A protein surface that mixes greasy side chains with exposed backbone and charged groups poses a double problem: a binder must cover the nonpolar parts without leaving polar atoms stranded, away from both water and a partner. The site considered here is such a surface, a stretch of helix and loop on the ATPase component of an ABC-type Mn/Zn transport system from Bombilactobacillus. All structures and binding effects described here are computed predictions, not experimental findings.

The target sequence is: MKTPILIQAQNLRMQFDQQIVFQEVSFQIRQGDFFCIVGPNGSGKTTLIRLILGQMQPTAGQITRNLALDQMGYMPQFRNIATDYPLSTQAFIALKLIHNWQPWLTKTEKEQVATALQATRIWDKRKARLGRMSGGEKQRVYLAQAIVNQPQLLILDEPTASLDVHAKFQVMDVVQELNRAQTTVVFISHDPDLLAHYGTQQLDLTGGTK

The starting design, a 70-residue minibinder, is: EEMSEEEKLKKAELRAIAILIEYGGPATRKKAKKLRKKMGYDDEEVEVDESEEADITDEQIEKIAKEFLQ

Backbone model:
Amino acid sequence: MKTPILIQAQNLRMQFDQQIVFQEVSFQIRQGDFFCIVGPNGSGKTTLIRLILGQMQPTAGQITRNLALDQMGYMPQFRNIATDYPLSTQAFIALKLIHNWQPWLTKTEKEQVATALQATRIWDKRKARLGRMSGGEKQRVYLAQAIVNQPQLLILDEPTASLDVHAKFQVMDVVQELNRAQTTVVFISHDPDLLAHYGTQQLDLTGGTK
Amino acid sequence: EEMSEEEKLKKAELRAIAILIEYGGPATRKKAKKLRKKMGYDDEEVEVDESEEADITDEQIEKIAKEFLQ
Repeated sequence: MKTPILIQAQNLRMQFDQQIVFQEVSFQIRQGDFFCIVGPNGSGKTTLIRLILGQMQPTAGQITRNLALDQMGYMPQFRNIATDYPLSTQAFIALKLIHNWQPWLTKTEKEQVATALQATRIWDKRKARLGRMSGGEKQRVYLAQAIVNQPQLLILDEPTASLDVHAKFQVMDVVQELNRAQTTVVFISHDPDLLAHYGTQQLDLTGGTK
Repeated sequence: EEMSEEEKLKKAELRAIAILIEYGGPATRKKAKKLRKKMGYDDEEVEVDESEEADITDEQIEKIAKEFLQ
């Protein structure tokens, strides 16, 4: 039996005013995939993420999501966390759980936060202020927040772009462990070394067909 | 079973406060408990810590609640 399809896209076209960002884009993302979206800056990678998240409609074609939006985790490329940001690492991660309307955290929610901290190898820094952490540590905290509610699909937009080589592989090793534990990963990067090392399926947004 | 936008925001603020009570530093926790009491939830009286200042403002709590409410 084939694994379930979580995202299916057929002949997607996206256009802003007269600028076509991409067209004739088709793909499938199946449960358990490590699906890579590649292309240079400006090729529409972030636009495609927004289509997958349901944050915009395609100009043409169709995209189908076979999971609820609350089953998706998203780690955006840019997070503007100032040095004086007041929250601790664990408080920041817990904010993803804000939709539970009770004025206290349940035992299950506290366990989810602890599990996310352990899975991303940031447990020792759980009480540290997020704003004072290194770039690599911040990226692992953002990853922990994206996974705290145990999403079925995790979207990572250039999660290592600002990191040195060692920190890049620390983050990507965590991502690979999540994928091996059956989290579906959509990974957006222009870094060919990371793609060669980790990716199993790839969508290239580079305009090549004329 | 539909909540108003105002009621949704109030509940999101209470959740942010609950998170700050559970995970915040001493000054932040004390401020959050004081705010929860003002919103009608009973709490033990909070001893004022002599540390320099609260880590978070009322405005920041509202921004956090709005950001994560969607």

In the starting model, the binder's first helix lays I19 and Y23 against the target helix bearing A91, A94 and L95, while binder R15 reaches into the loop that follows. The binder's third helix adds I64 and F68 beside target L95. Each mutant is made from the best design so far, called the reference, and compared with it. All changes are in the binder.

L20V leaves the modelled interface about as good as before. L20, in the first helix, only grazes target L87, and the shorter valine does the same. Little seems to depend on this marginal contact, and the starting design remains the reference.

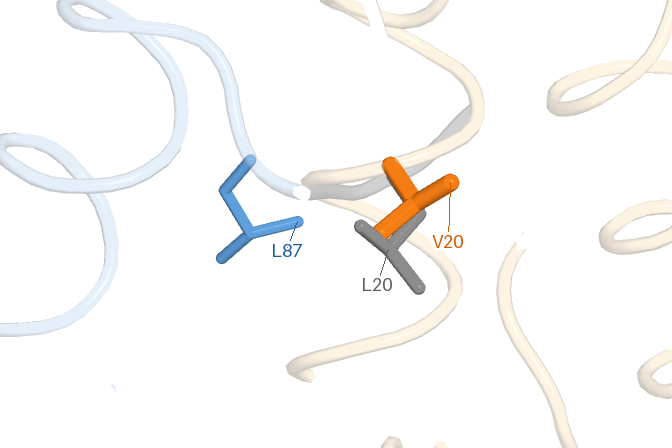
L20V beside target L87, with the old side chain in gray, the new one in orange and the target in blue. Only one of the repeated predictions is pictured each time, with dashes for its possible hydrogen bonds; the text follows the consensus of the predictions, so the two can differ.

The double mutant K8Q/R15A is far less likely to bind, by the model, and has no reliable placement on the target. Binder K8 merely brushes target W101. R15, in contrast, hydrogen-bonds to the backbone of target L97, N100, Q102 and W104, packs along the loop and forms a salt bridge with E109. Alanine can replace none of this, making it the likelier culprit, although a paired change cannot prove that.

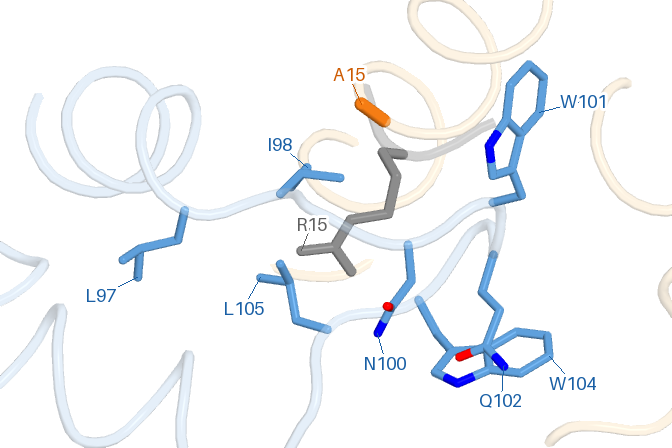
R15A and the target loop, including L97, I98, N100, Q102 and W104.

R15E is expected to hurt severely, and again no dependable complex emerges. Arginine donates hydrogen bonds and carries a positive charge, which suits backbone carbonyls and target E109. Glutamate offers acceptors and a negative charge, so it probably repels the groups that arginine attracts.

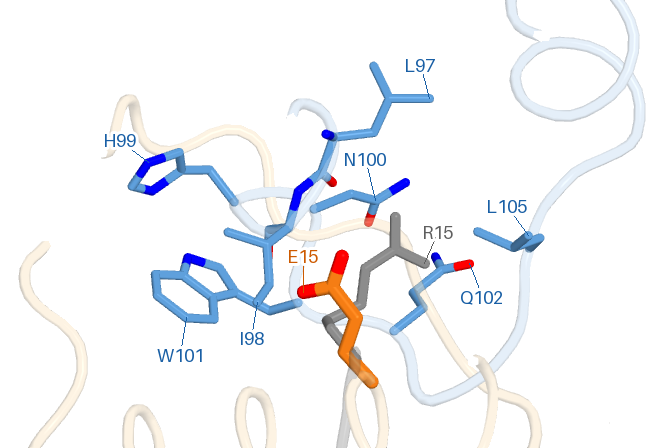
R15E laid onto the earlier design's pose, near target L97, I98, N100 and Q102.

With A65G, the modelled interface deteriorates and the binder's position becomes uncertain. A65 makes only a glancing contact with target I98, which hardly explains the loss. Glycine favors helices much less than alanine does, so it may loosen the third helix, which presents I64 and F68.

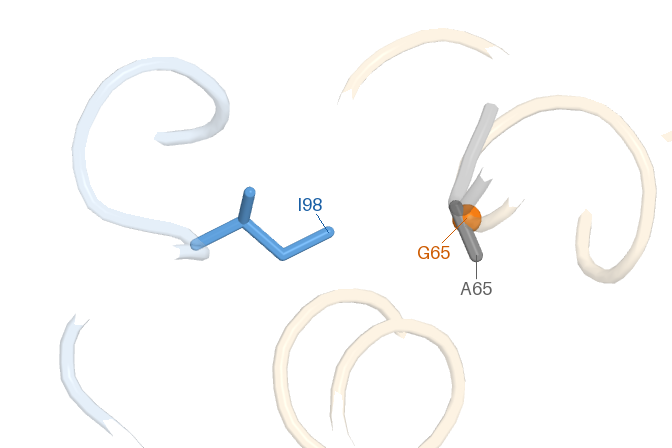
A65G next to target I98.

K8Q alone makes no appreciable difference to predicted binding. The faint contact with target W101 disappears, binder R15 loses its contacts with target L97, I98 and N100, and binder R36 settles against target P103. The reference stays, but this result points more firmly to R15A as the source of the earlier double mutant's loss.

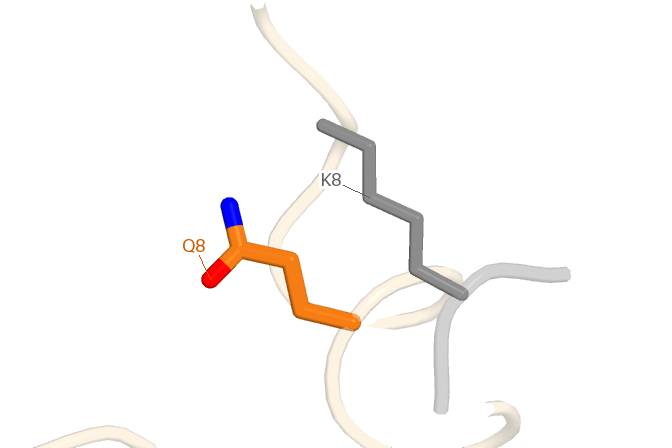
K8Q, with no target residue close enough to be drawn.

For R15Y/Y23N, the modelled interface deteriorates sharply, leaving no trustworthy pose. Tyrosine at 15 puts a rigid, uncharged ring where a flexible arginine enters the loop. Asparagine at 23 removes the ring that covers target Q90, A91, A94, L105 and V113, at a residue that also makes a backbone hydrogen bond with target S88. Either change could be responsible.

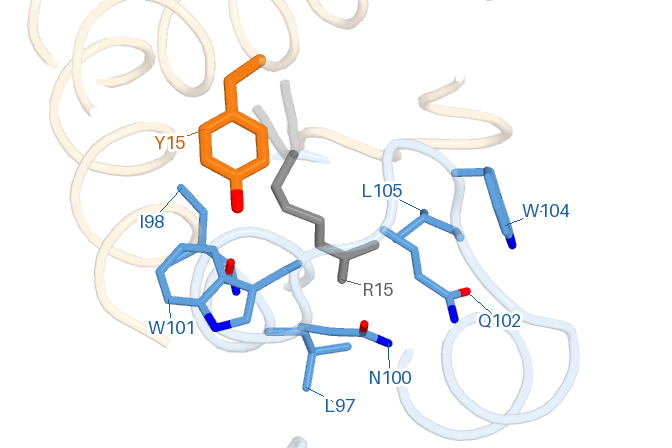
R15Y laid onto the earlier design's pose, among target L97, I98, N100, W101 and W104.

R15M is about as likely to bind as the reference, by the model, and is not carried forward. Methionine gives up the hydrogen bonds and salt bridge but packs against target L97, I98 and L105. Elsewhere, binder R36 meets target P103 and binder F68 leaves target Q145. Positive charge at 15 is therefore dispensable. A long, flexible side chain may be the shared requirement, with methionine's nonpolar packing making up for arginine's polar bonds.

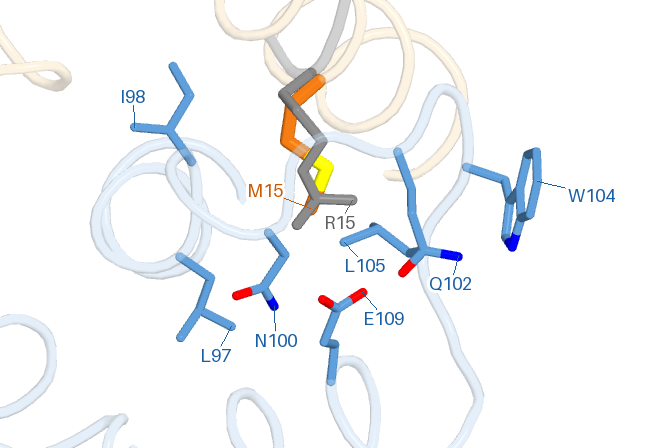
R15M with target L97, I98, L105 and E109 nearby.

K31A is expected to help, and this mutant becomes the reference. Position 31, in the second helix, has no lasting contact with the target as either lysine or alanine. Elsewhere, binder Y23 gains a backbone hydrogen bond with target Q90, and binder F68 trades target Q145 for F92. The benefit appears indirect: alanine might steady the helix or remove repulsion among neighboring lysines, but the contacts do not establish a cause.

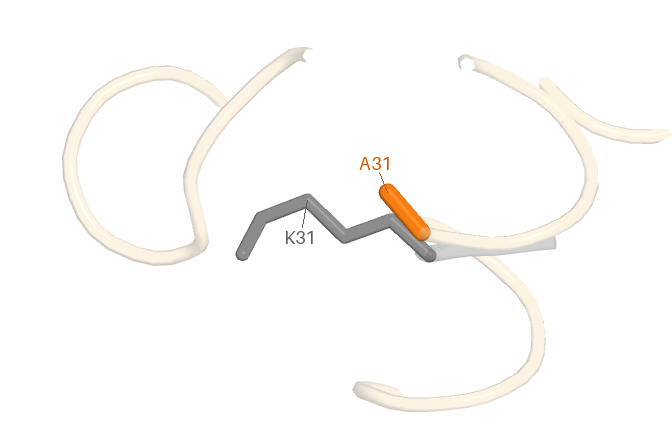
K31A, with no target residue within drawing range.

A16K/L69K is less likely to bind than this new reference, by the model. The binder shifts on the target. L69 had packed on target H99 and W101 and made a backbone hydrogen bond with H99, whereas lysine holds no steady contact. At 16, alanine lightly touches target L95 and I98, and lysine grazes only L95. Binder A12 also loses target I98, I64 loses L95, and Y23 loses its bond with Q90. Charges beside nonpolar surfaces plausibly disturb the fit, though the two changes cannot be separated.

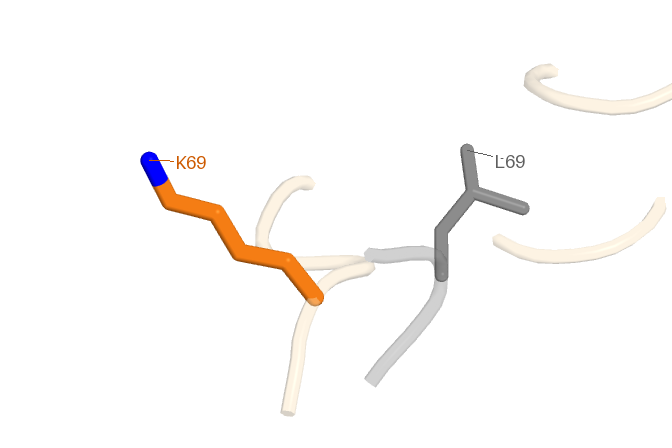
L69K, with the old binder laid onto the new pose and no target residue close enough to be drawn.

A12D/R15E is expected to hurt greatly, and the model cannot place the binder with confidence. Aspartate brings a charge to a position where alanine rests on target I98, and glutamate again replaces the arginine paired with target E109. Since R15E was already very damaging alone, this mutant says little about A12D.

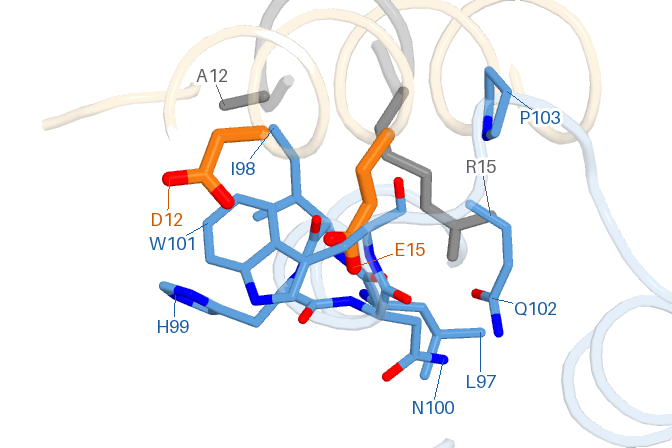
A12D/R15E laid onto the earlier design's pose, near target L97, I98, N100 and W101.

The modelled interface deteriorates drastically with I19M, which yields no convincing pose. I19 nests among target A91, A94, L95 and L105. Methionine is also nonpolar, but it is longer, unbranched and more flexible. This patch seems to require a particular shape as well as a hydrophobic side chain.

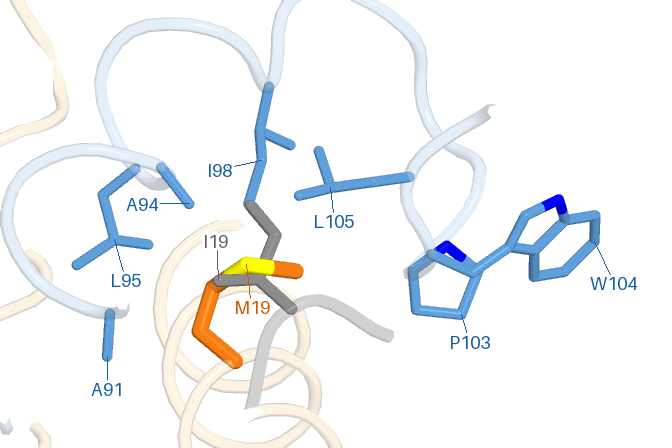
I19M among target A91, A94, L95 and L105.

I19V/E67L is also far less likely to bind, by the model, and its placement is unreliable. Valine keeps isoleucine's branching but lacks one carbon, which may leave a gap against the same patch. Binder E67, in the third helix, only skims target Y85, and leucine removes its charge. Position 19 is the stronger suspect, but neither change is tested alone.

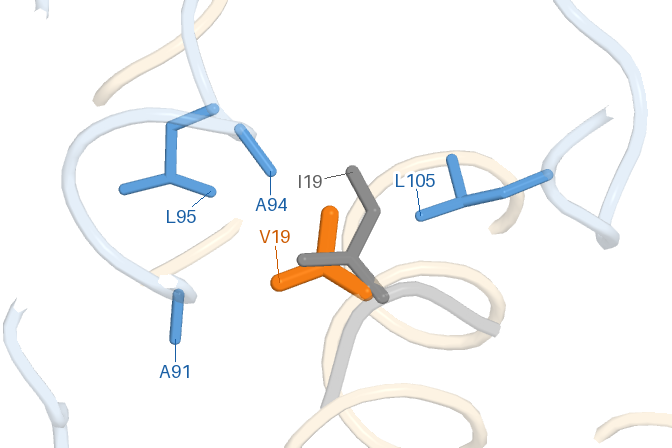
I19V facing target A91, A94, L95 and L105.

Combining I56W and I64V is expected to hurt badly, with no settled binding arrangement. I56, in a binder loop, rests on target P86, while I64 packs against target L87 and L95. Tryptophan could crowd the first contact and valine could underfill the second; the result does not tell them apart.

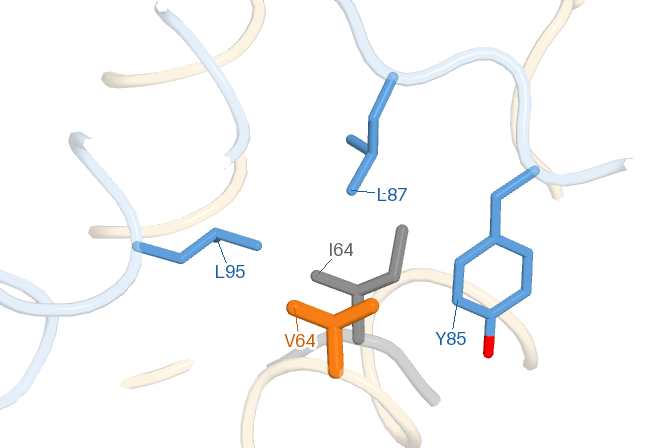
I64V near target Y85, L87 and L95.

With I17G/F68Y, the modelled interface improves, and both changes pass into the new reference. Position 17 has no steady target contact before or after. Tyrosine at 68 keeps phenylalanine's packing on target L95 and I98 and its backbone hydrogen bond with H99. It leaves target F92, packs on Q145 and hydrogen-bonds to R79 and Q145. Binder R36 also gains a hydrogen bond to the backbone of target P103, while Y23 loses its bond with Q90. A hydroxyl reaching polar partners at the edge of a greasy patch is an attractive explanation, but a contribution from I17G cannot be excluded.

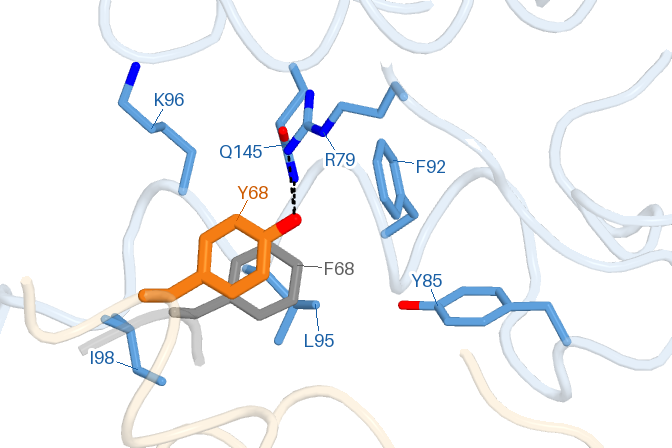
F68Y with target R79, F92, L95, I98 and Q145.

E62I is expected neither to help nor to hurt, and is not kept. Neither glutamate nor isoleucine at this third-helix position engages the target consistently, so the added hydrophobic surface apparently has nothing to cover.

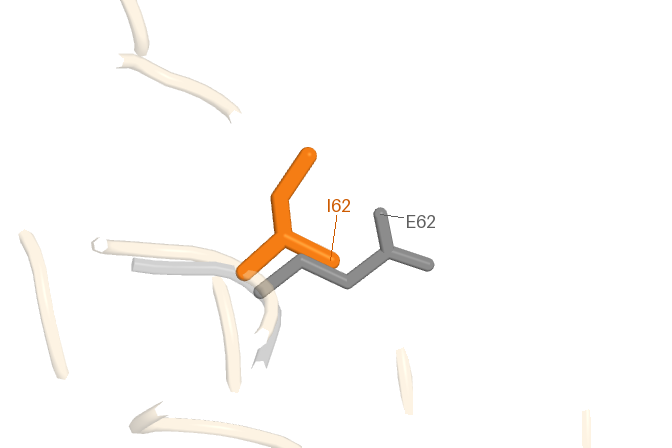
E62I, with no target residue near enough to appear.

E13A/E50D leaves the modelled interface essentially unchanged, and the reference stands. Position 13 in the first helix and position 50 in a loop have no sustained target contact in either form. Removing one acidic group and shortening another appears tolerable here.

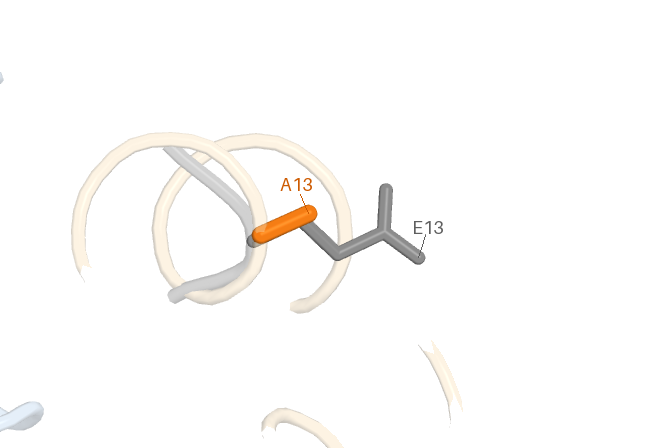
E13A, with no target residue close enough to show.

A18V makes the binder less likely to bind, by the model. Alanine in this first-helix position packs on target W104. Valine touches P103 and L105 as well, yet the hydrogen bond from binder R36 to the P103 backbone disappears. The extra bulk may crowd the loop, and valine is also a poorer helix former. Touching more of the target does not guarantee a better fit.

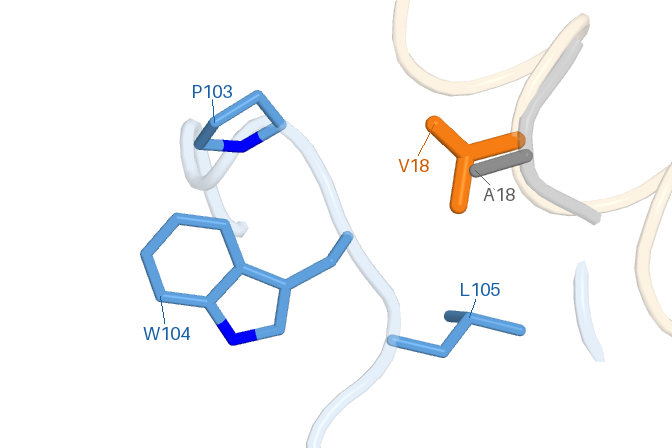
A18V against target P103, W104 and L105.

The best design is thus the reference carrying I17G/K31A/F68Y. It is far more likely to bind than the starting design, by the model, and its interface is predicted with confidence.

Its sequence is: EEMSEEEKLKKAELRAGAILIEYGGPATRKAAKKLRKKMGYDDEEVEVDESEEADITDEQIEKIAKEYLQ

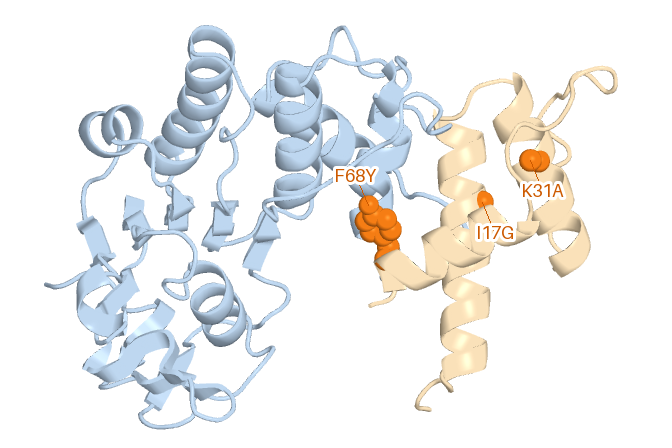
The final complex, with the target in pale blue, the binder in pale orange and the side chains that differ from the start as orange spheres.

For this target, the predictions favor closely fitted nonpolar packing bordered by well-placed polar groups. Binder position 19 suits isoleucine against target A91, A94, L95 and L105, with Y23 covering the adjoining surface and E22 pairing with target K110. Position 15 favors a long, flexible side chain: arginine to bond with the loop backbone and target E109, or methionine to pack there. On the third helix, the favored design places I64 on target L95, L69 on W101, and tyrosine at 68, where its ring covers L95 and I98 and its hydroxyl can reach R79 and Q145. Alanine is preferred at 18 and 65 and, apparently indirectly, at 31.

The predictions argue against glutamate at 15, methionine at 19, valine at 18 and glycine at 65. Evidence from paired changes also counsels caution with alanine or tyrosine at 15, smaller side chains at 19, 23 and 64, added bulk at 56, and lysine at 16 or 69.